# A helical minibinder against the ribosomal silencing factor RsfS

The target was RsfS from Bacteroidota: MRKKDRSTSSLQYSKTGLVIDSIQDKKGEDIVVLNLEHIPDTASNQFIICQADSTTQVRAIANNIIDRLDDEMNEVPYSKEGLDRCEWVLVDYIDTVIHIFTKEKRNFYQLEDLWHDAVMEAIPNIN

The starting design was a 94-residue minibinder: MSEEEKRIKQYEEKIAKVKNPKTKENKQEVINIIKELIALESDELAGFLAELIKVAVENGLVVDGALPALLRLLKHENAYVRQKATTALAKLPN

Backbone model:
Amino acid sequence: MRKKDRSTSSLQYSKTGLVIDSIQDKKGEDIVVLNLEHIPDTASNQFIICQADSTTQVRAIANNIIDRLDDEMNEVPYSKEGLDRCEWVLVDYIDTVIHIFTKEKRNFYQLEDLWHDAVMEAIPNIN
Amino acid sequence: MSEEEKRIKQYEEKIAKVKNPKTKENKQEVINIIKELIALESDELAGFLAELIKVAVENGLVVDGALPALLRLLKHENAYVRQKATTALAKLPN
């Protein structure tokens, strides 16, 4: 996904990197990136999935992602779902779809397991 | 045109007519089409089923069997269907 031998500034400020950083800023955990580029008939190139301990934290993560992509990359979401309850928030940027779950909802849906045809990368938690 | 292609076009036309259901009659038609698609279990129409359930939720409609249907579509072999089911599930109230 991210290569360190590319331009250092462009890799440091990639959309994927910015999303991951935005999640980690608000203590989001268990970040998984699913690469979908090889799968026909999907509009998205990747899903980014993470979890939080509370609906308040889910909202904080979602807002931070939205704010930073707007501020730093001039991108706004195509659509957003779930912000009224924040047990599962979906932020859709078309090429990238971000899923933010409470732990309970992530365990229930196990969304990444349903995409066995994707190339999965787990991002280590910050200790 | 194959029988399957004719069926797909028929449902495309039906769904287009009720995509923003404002009348009681159109809201009932959304419910009726969802029930038909659930019973049909067509792989080719599975994306339409997920889309229409989302329309129903957006318009405050309750359809028996919608949640179990979406959970089945999450396991569909076609990635487009899985993505549509995911989006519809994220819209459902918990």
């Amino acid at each position: 996904m991210r290569k360190k031998d590319r331009s250092t500034s462009s890799l440091q400020y990639s959309k994927t990197g910015l999303v991951i950083d935005s999640i980690q800023d608000k203590k989001g955990e268990d970040i998984v990136v699913l690469n979908l580029e090889h799968i026909p008939d999907t509009a998205s190139n990747q899903f980014i999935i993470c979890q939080a301990d509370s609906t308040t934290q889910v909202r904080a993560i979602a807002n931070n992602i939205i704010d930073r992509l707007d501020d730093e990359m001039n991108e706004v979401p195509y659509s957003k779902e779930g912000l009224d309850r924040c047990e599962w928030v979906l932020v859709d940027y078309i090429d990238t779809v971000i899923h933010i779950f409470t732990k309970e909802k992530r365990n229930f849906y196990q969304l990444e397991d349903l995409w066995h045809d994707a190339v999965m990368e787990a991002i280590p938690n910050i200790n | 045109m194959s029988e399957e292609e004719k069926r797909i076009k028929q449902y495309e036309e039906k769904i287009a007519k009720v995509k923003n259901p404002k009348t009681k009659e159109n809201k009932q038609e959304v419910i009726n089409i969802i029930k038909e698609l659930i019973a049909l279990e067509s792989d080719e129409l599975a994306g339409f089923l997920a889309e229409l359930i989302k329309v129903a939720v957006e318009n405050g409609l309750v359809v028996d069997g919608a949640l179990p249907a979406l959970l089945r579509l999450l396991k569909h072999e076609n990635a487009y269907v899985r993505q549509k089911a995911t989006t519809a599930l994220a819209k459902l109230p918990n």

The site on RsfS combined strands, helices and loops. Its hydrophobic residues included F47, W88 and L90 on the strands, Y109, L111 and L114 in helical segments, and W115 in a loop. The acidic residues D41, E81 and D117 lay among them.

All structures and outcomes described here were computed, and none was tested in the laboratory. Each variant was made from the working design, the best one up to that point, and judged against it.

## Helix 5 and its surroundings

The first variant carried Q83A, in binder helix 5, and was inferior by the score. It reduced a hydrogen-bonding side chain to a methyl group. Neither it nor the starting design could be placed reliably on the target, so contacts could not explain the result.

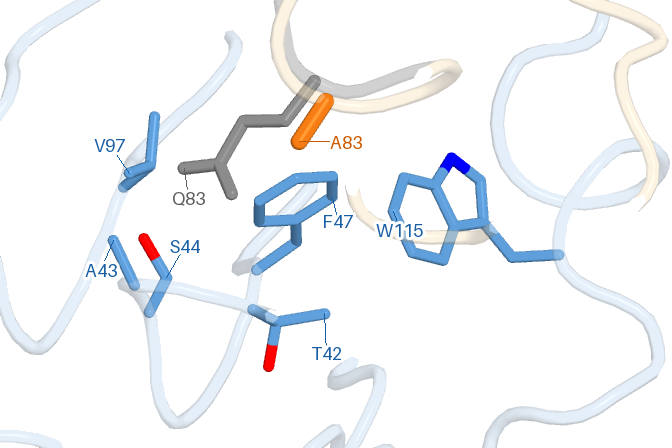
Q83A is shown near target T42, S44, F47 and W115, with the old side chain in gray, the new one in orange and target residues in blue. Only one of the repeated predictions is pictured each time, with dashes for its possible hydrogen bonds; some don't hold up in repeat predictions, and the text doesn't count them.

With T86N, in the same helix, predicted affinity fell. Asparagine is more polar than threonine and lacks its methyl group, but with no dependable model of the complex the cause remained open.

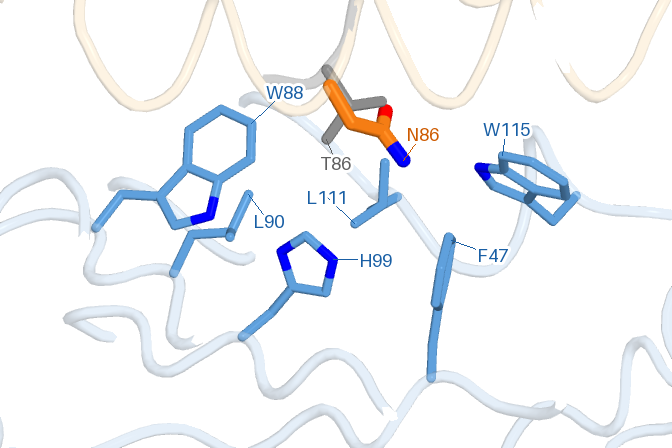
T86N is shown with target W88, L90, L111 and W115.

Pairing K54H in helix 3 with A90W in helix 5 had a negative predicted effect. The binding mode stayed uncertain, and the loss could not be assigned to either mutation.

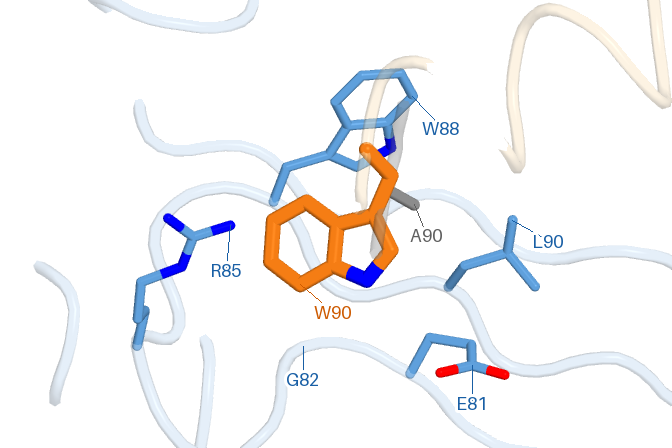
A90W is shown with target E81, W88 and L90.

N94Y, at the binder's C-terminus, left predicted affinity about the same. An aromatic ring in this loop position did not settle the binder on the target, and it was not kept.

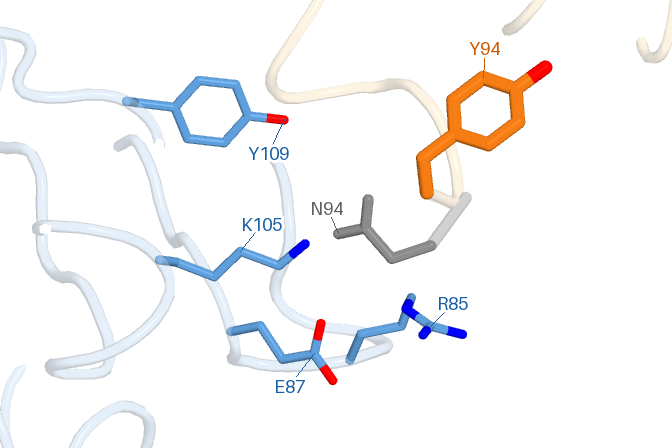
N94Y is shown with target R85, E87, K105 and Y109.

The L89K variant was inferior by the score. It put a charge in place of a hydrophobic side chain on helix 5, although no trustworthy contacts were available to show whether that was the cause.

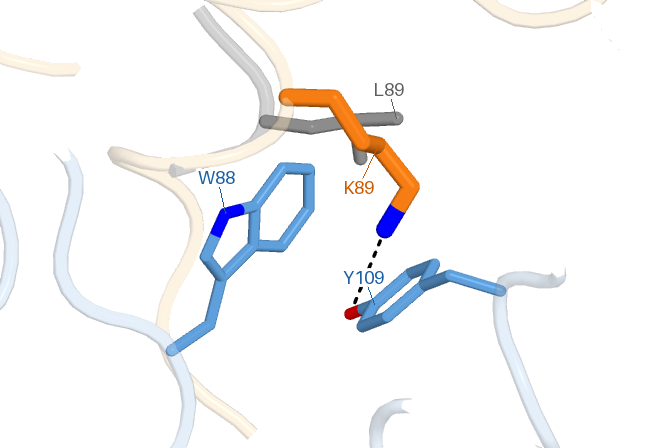
L89K is shown with target W88 and Y109.

When A90W was made alone, predicted affinity fell. Tryptophan was thus unfavorable even without K54H, perhaps because of its bulk, though the complex was still ill defined. The starting sequence remained the working design.

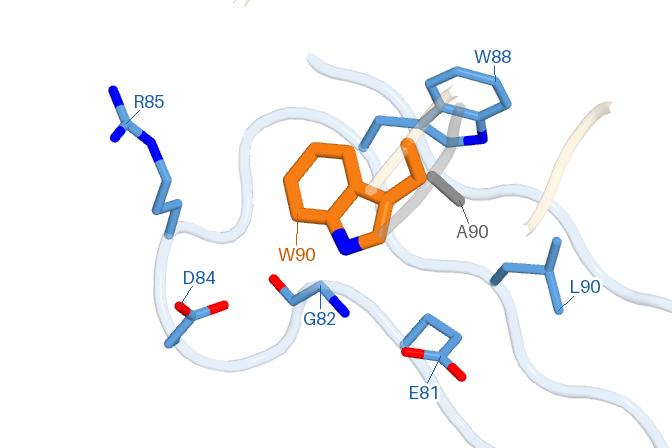
A90W is shown with target E81, G82, W88 and L90.

## The surface around target W88 and Y109

P93I, at the end of helix 5, had a positive predicted effect and entered the working design. The binder now took up a well-defined position, with I93 against target W88 and Y109. Proline lacks the backbone NH used in helical hydrogen bonding, so isoleucine may have steadied the helix end while also offering a hydrophobic surface to the rings.

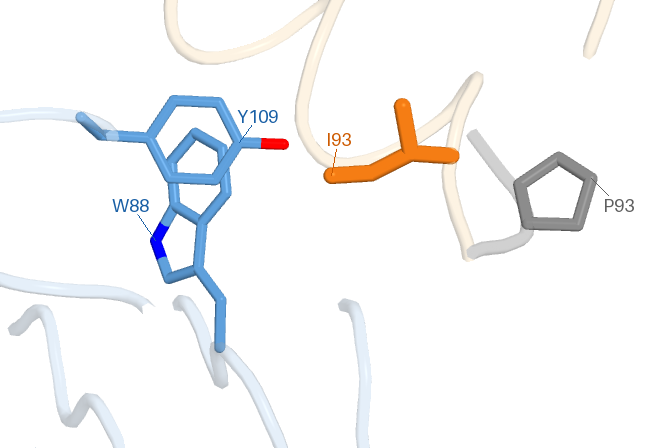
P93I is shown with target W88 and Y109.

With K54Y and A90V together, predicted affinity rose sharply, and both were carried forward. Binder K54 had only grazed target E81, whereas Y54 lay against it and formed a hydrogen bond to it. Binder A90 had touched target W88, and V90 reached target E81 and L90 as well. Elsewhere, binder T86 left target L111, and binder N94 lost its hydrogen bond to the backbone of target W88. A closer fit over the target's strands probably outweighed these losses, but the share due to each mutation was unknown.

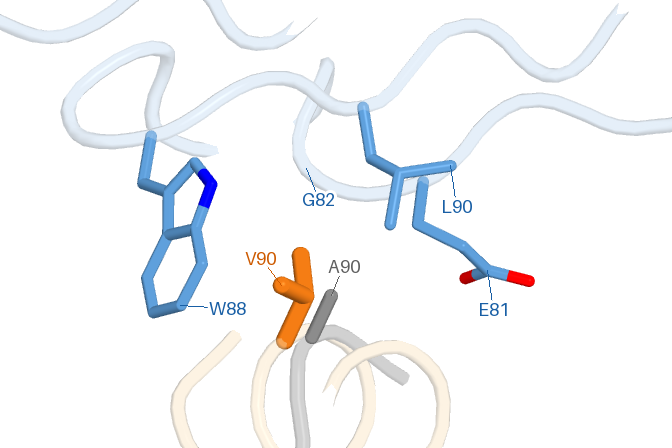
A90V is shown with target E81, G82, W88 and L90.

The combination of R82L and I93Y was far inferior by the score. Binder R82 had rested on target W115 and formed a salt bridge with target D117, while binder I93 had met target W88 and Y109. The variant had no reliable placement. Loss of the charge, crowding by the tyrosine, or both could have been responsible.

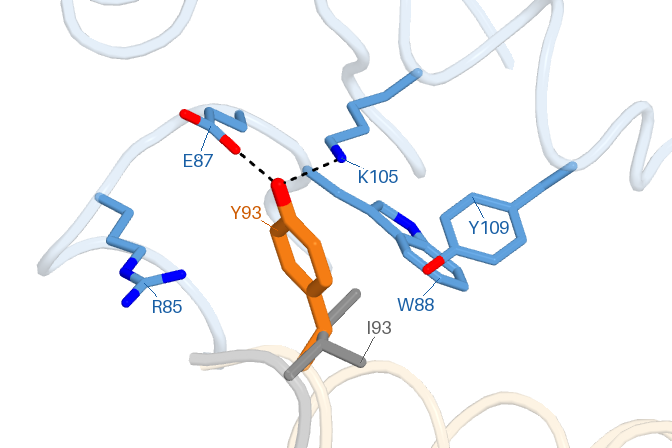
I93Y is shown with target W88, K105 and Y109.

V90S had a strongly negative predicted effect. Serine still touched target W88 and L90 but no longer reached E81. Binder T86 and N94 regained their earlier contacts with target L111 and the W88 backbone, while binder N78 came away from target D41 and binder Q83 lost its hydrogen bond to target T42. These scattered changes suggested that valine's branched, nonpolar side chain helped to seat the whole helix.

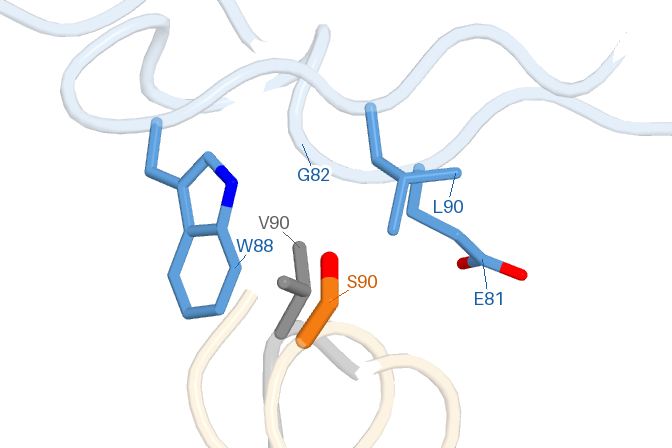
V90S is shown with target E81, W88 and L90.

## The region of target W115 and T42

Predicted affinity fell steeply with T86Y. Threonine had lain against target W88; tyrosine kept that contact and added target W115, but binder N78 no longer rested on target D41. The large ring may have wedged the start of helix 5 away from the target. Touching more aromatic surface was not in itself an advantage.

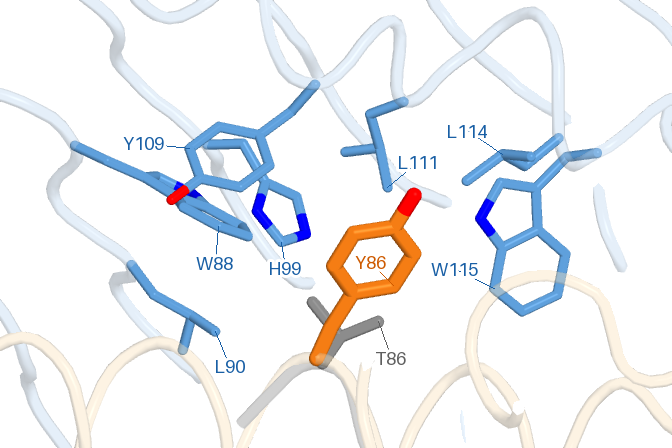
T86Y is shown with target W88, L111 and W115.

A variant carrying A79D and N94Q was far inferior by the score. Binder A79 had sat against target T42 and W115, and binder N94 against target G82; afterwards the binder could not be positioned with confidence. An aspartate near target D41 and D117 could have been repelled, or costly to bury, but this variant alone could not separate the two mutations.

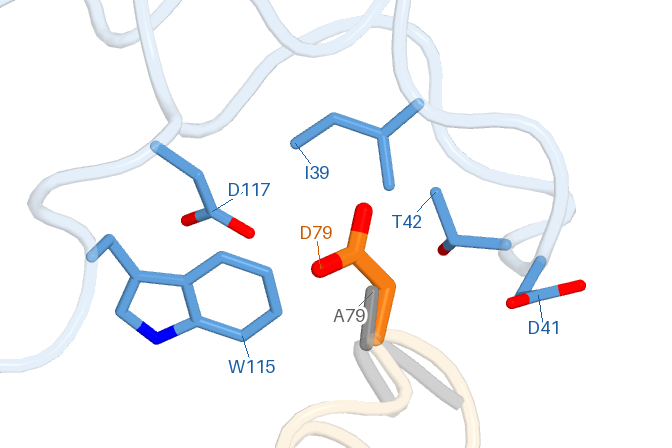
A79D is shown with target D41, T42, W115 and D117, with the variant laid onto the earlier design's pose.

For R82H, the predicted effect was negative and large. The defined binding mode, in which arginine met target W115 and D117, disappeared. Histidine is shorter and mostly neutral, so it probably could not both cover the indole and pair with the carboxylate. The earlier variant containing R82L was consistent with the same need for length and charge.

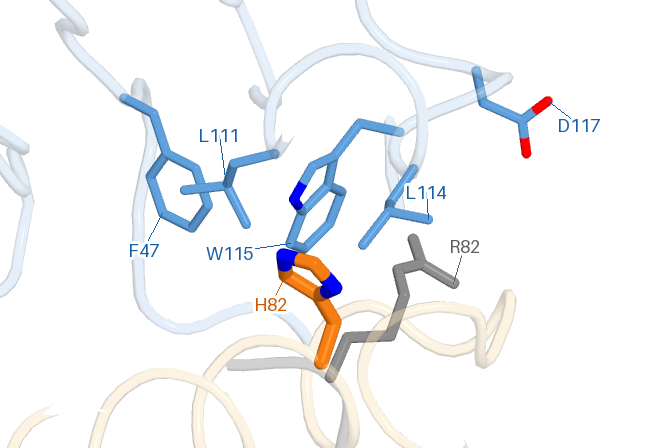
R82H is shown with target L114, W115 and D117.

Y54V and A79G were made together, and predicted affinity fell. Binder V54 made no lasting contact with the target, giving up tyrosine's hold on target E81. Binder G79 only brushed target I39, P40, T42 and W115, where alanine had fitted against the latter two. Binder N78 lost its packing against target D41, and binder Q83 exchanged its hydrogen bond to target T42 for bonds to the backbone of A43 and S44. Either truncation might explain the loss, and glycine may also have loosened the helix.

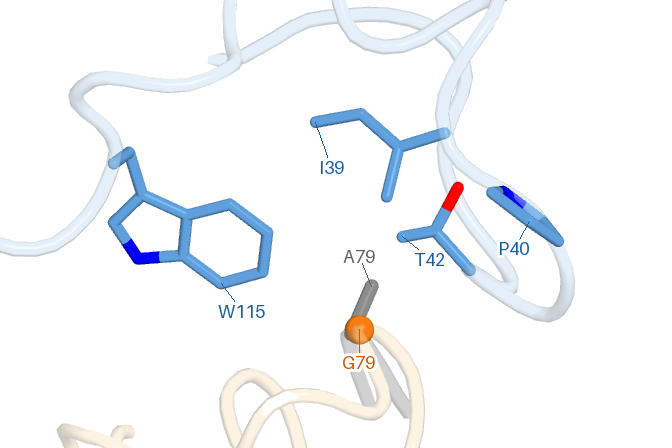
A79G is shown with target I39, P40, T42 and W115.

## The binder's C-terminal end

N94Q on its own was superior by the score and joined the working design. Like asparagine, glutamine lay against target G82, but it also formed hydrogen bonds to the backbone of target D84 and R85. Its extra methylene group presumably brought the amide within reach of that loop. This result also pointed to A79D as the damaging mutation in the earlier pair.

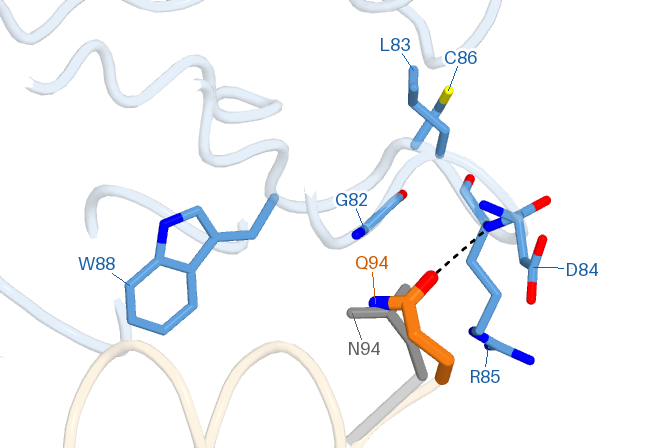
N94Q is shown with target G82, D84 and R85.

I93P restored the original proline, and predicted affinity fell sharply. Isoleucine had leaned on target Y109, whereas proline found no stable partner. The neighboring binder Q94 also lost its contact with target G82 and its hydrogen bond to the backbone of target R85. Isoleucine therefore seemed both to supply packing and to orient the terminal residue.

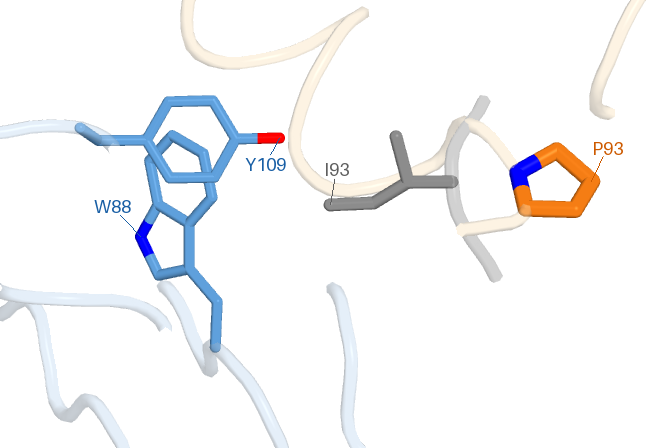
I93P is shown with target W88 and Y109.

## The interface as a whole

The best design carried K54Y, A90V, P93I and N94Q. It was far superior to the start by the score, and its interface was predicted with confidence.

Its sequence was: MSEEEKRIKQYEEKIAKVKNPKTKENKQEVINIIKELIALESDELAGFLAELIYVAVENGLVVDGALPALLRLLKHENAYVRQKATTALVKLIQ

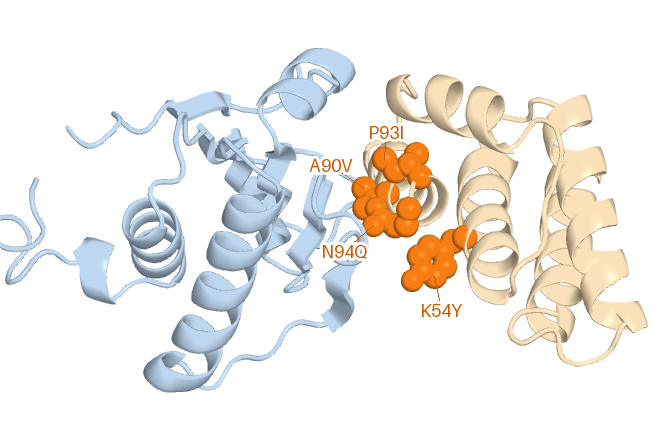
The final complex is shown with the target in pale blue, the binder in pale orange and the side chains that differ from the start as orange spheres.

The predictions favored a binder that laid helix 5 across the target's aromatic residues, using nonpolar side chains of moderate size. Binder L89 met target W88 and Y109, binder V90 met target W88 and E81, and binder I93 met target Y109. Compact residues suited binder positions 79 and 86, with alanine against target T42 and W115 and threonine against target W88. Binder L74, which was never varied, added packing against target L114.

Around this core, the favored design had polar groups that could reach their partners. Binder R82 paired with target D117 while lying on W115, binder Q83 hydrogen-bonded to target T42 and S44, and binder Q94 engaged the backbone of target D84 and R85. Target E81 took a hydrogen bond from binder Y54 and a salt bridge from binder K91, and target D41 a hydrogen bond from binder N78, although K91 and N78 were not tested by mutation.

On the binder, the predictions argued against large rings at 86 or 90, serine at 90, proline at 93, lysine at 89, asparagine at 86, and shorter replacements for R82 or Q83. Less directly, they also disfavored an acid at 79. They favored side chains sized to fit the aromatic surface, with hydrogen bonds and salt bridges toward both ends of the helix.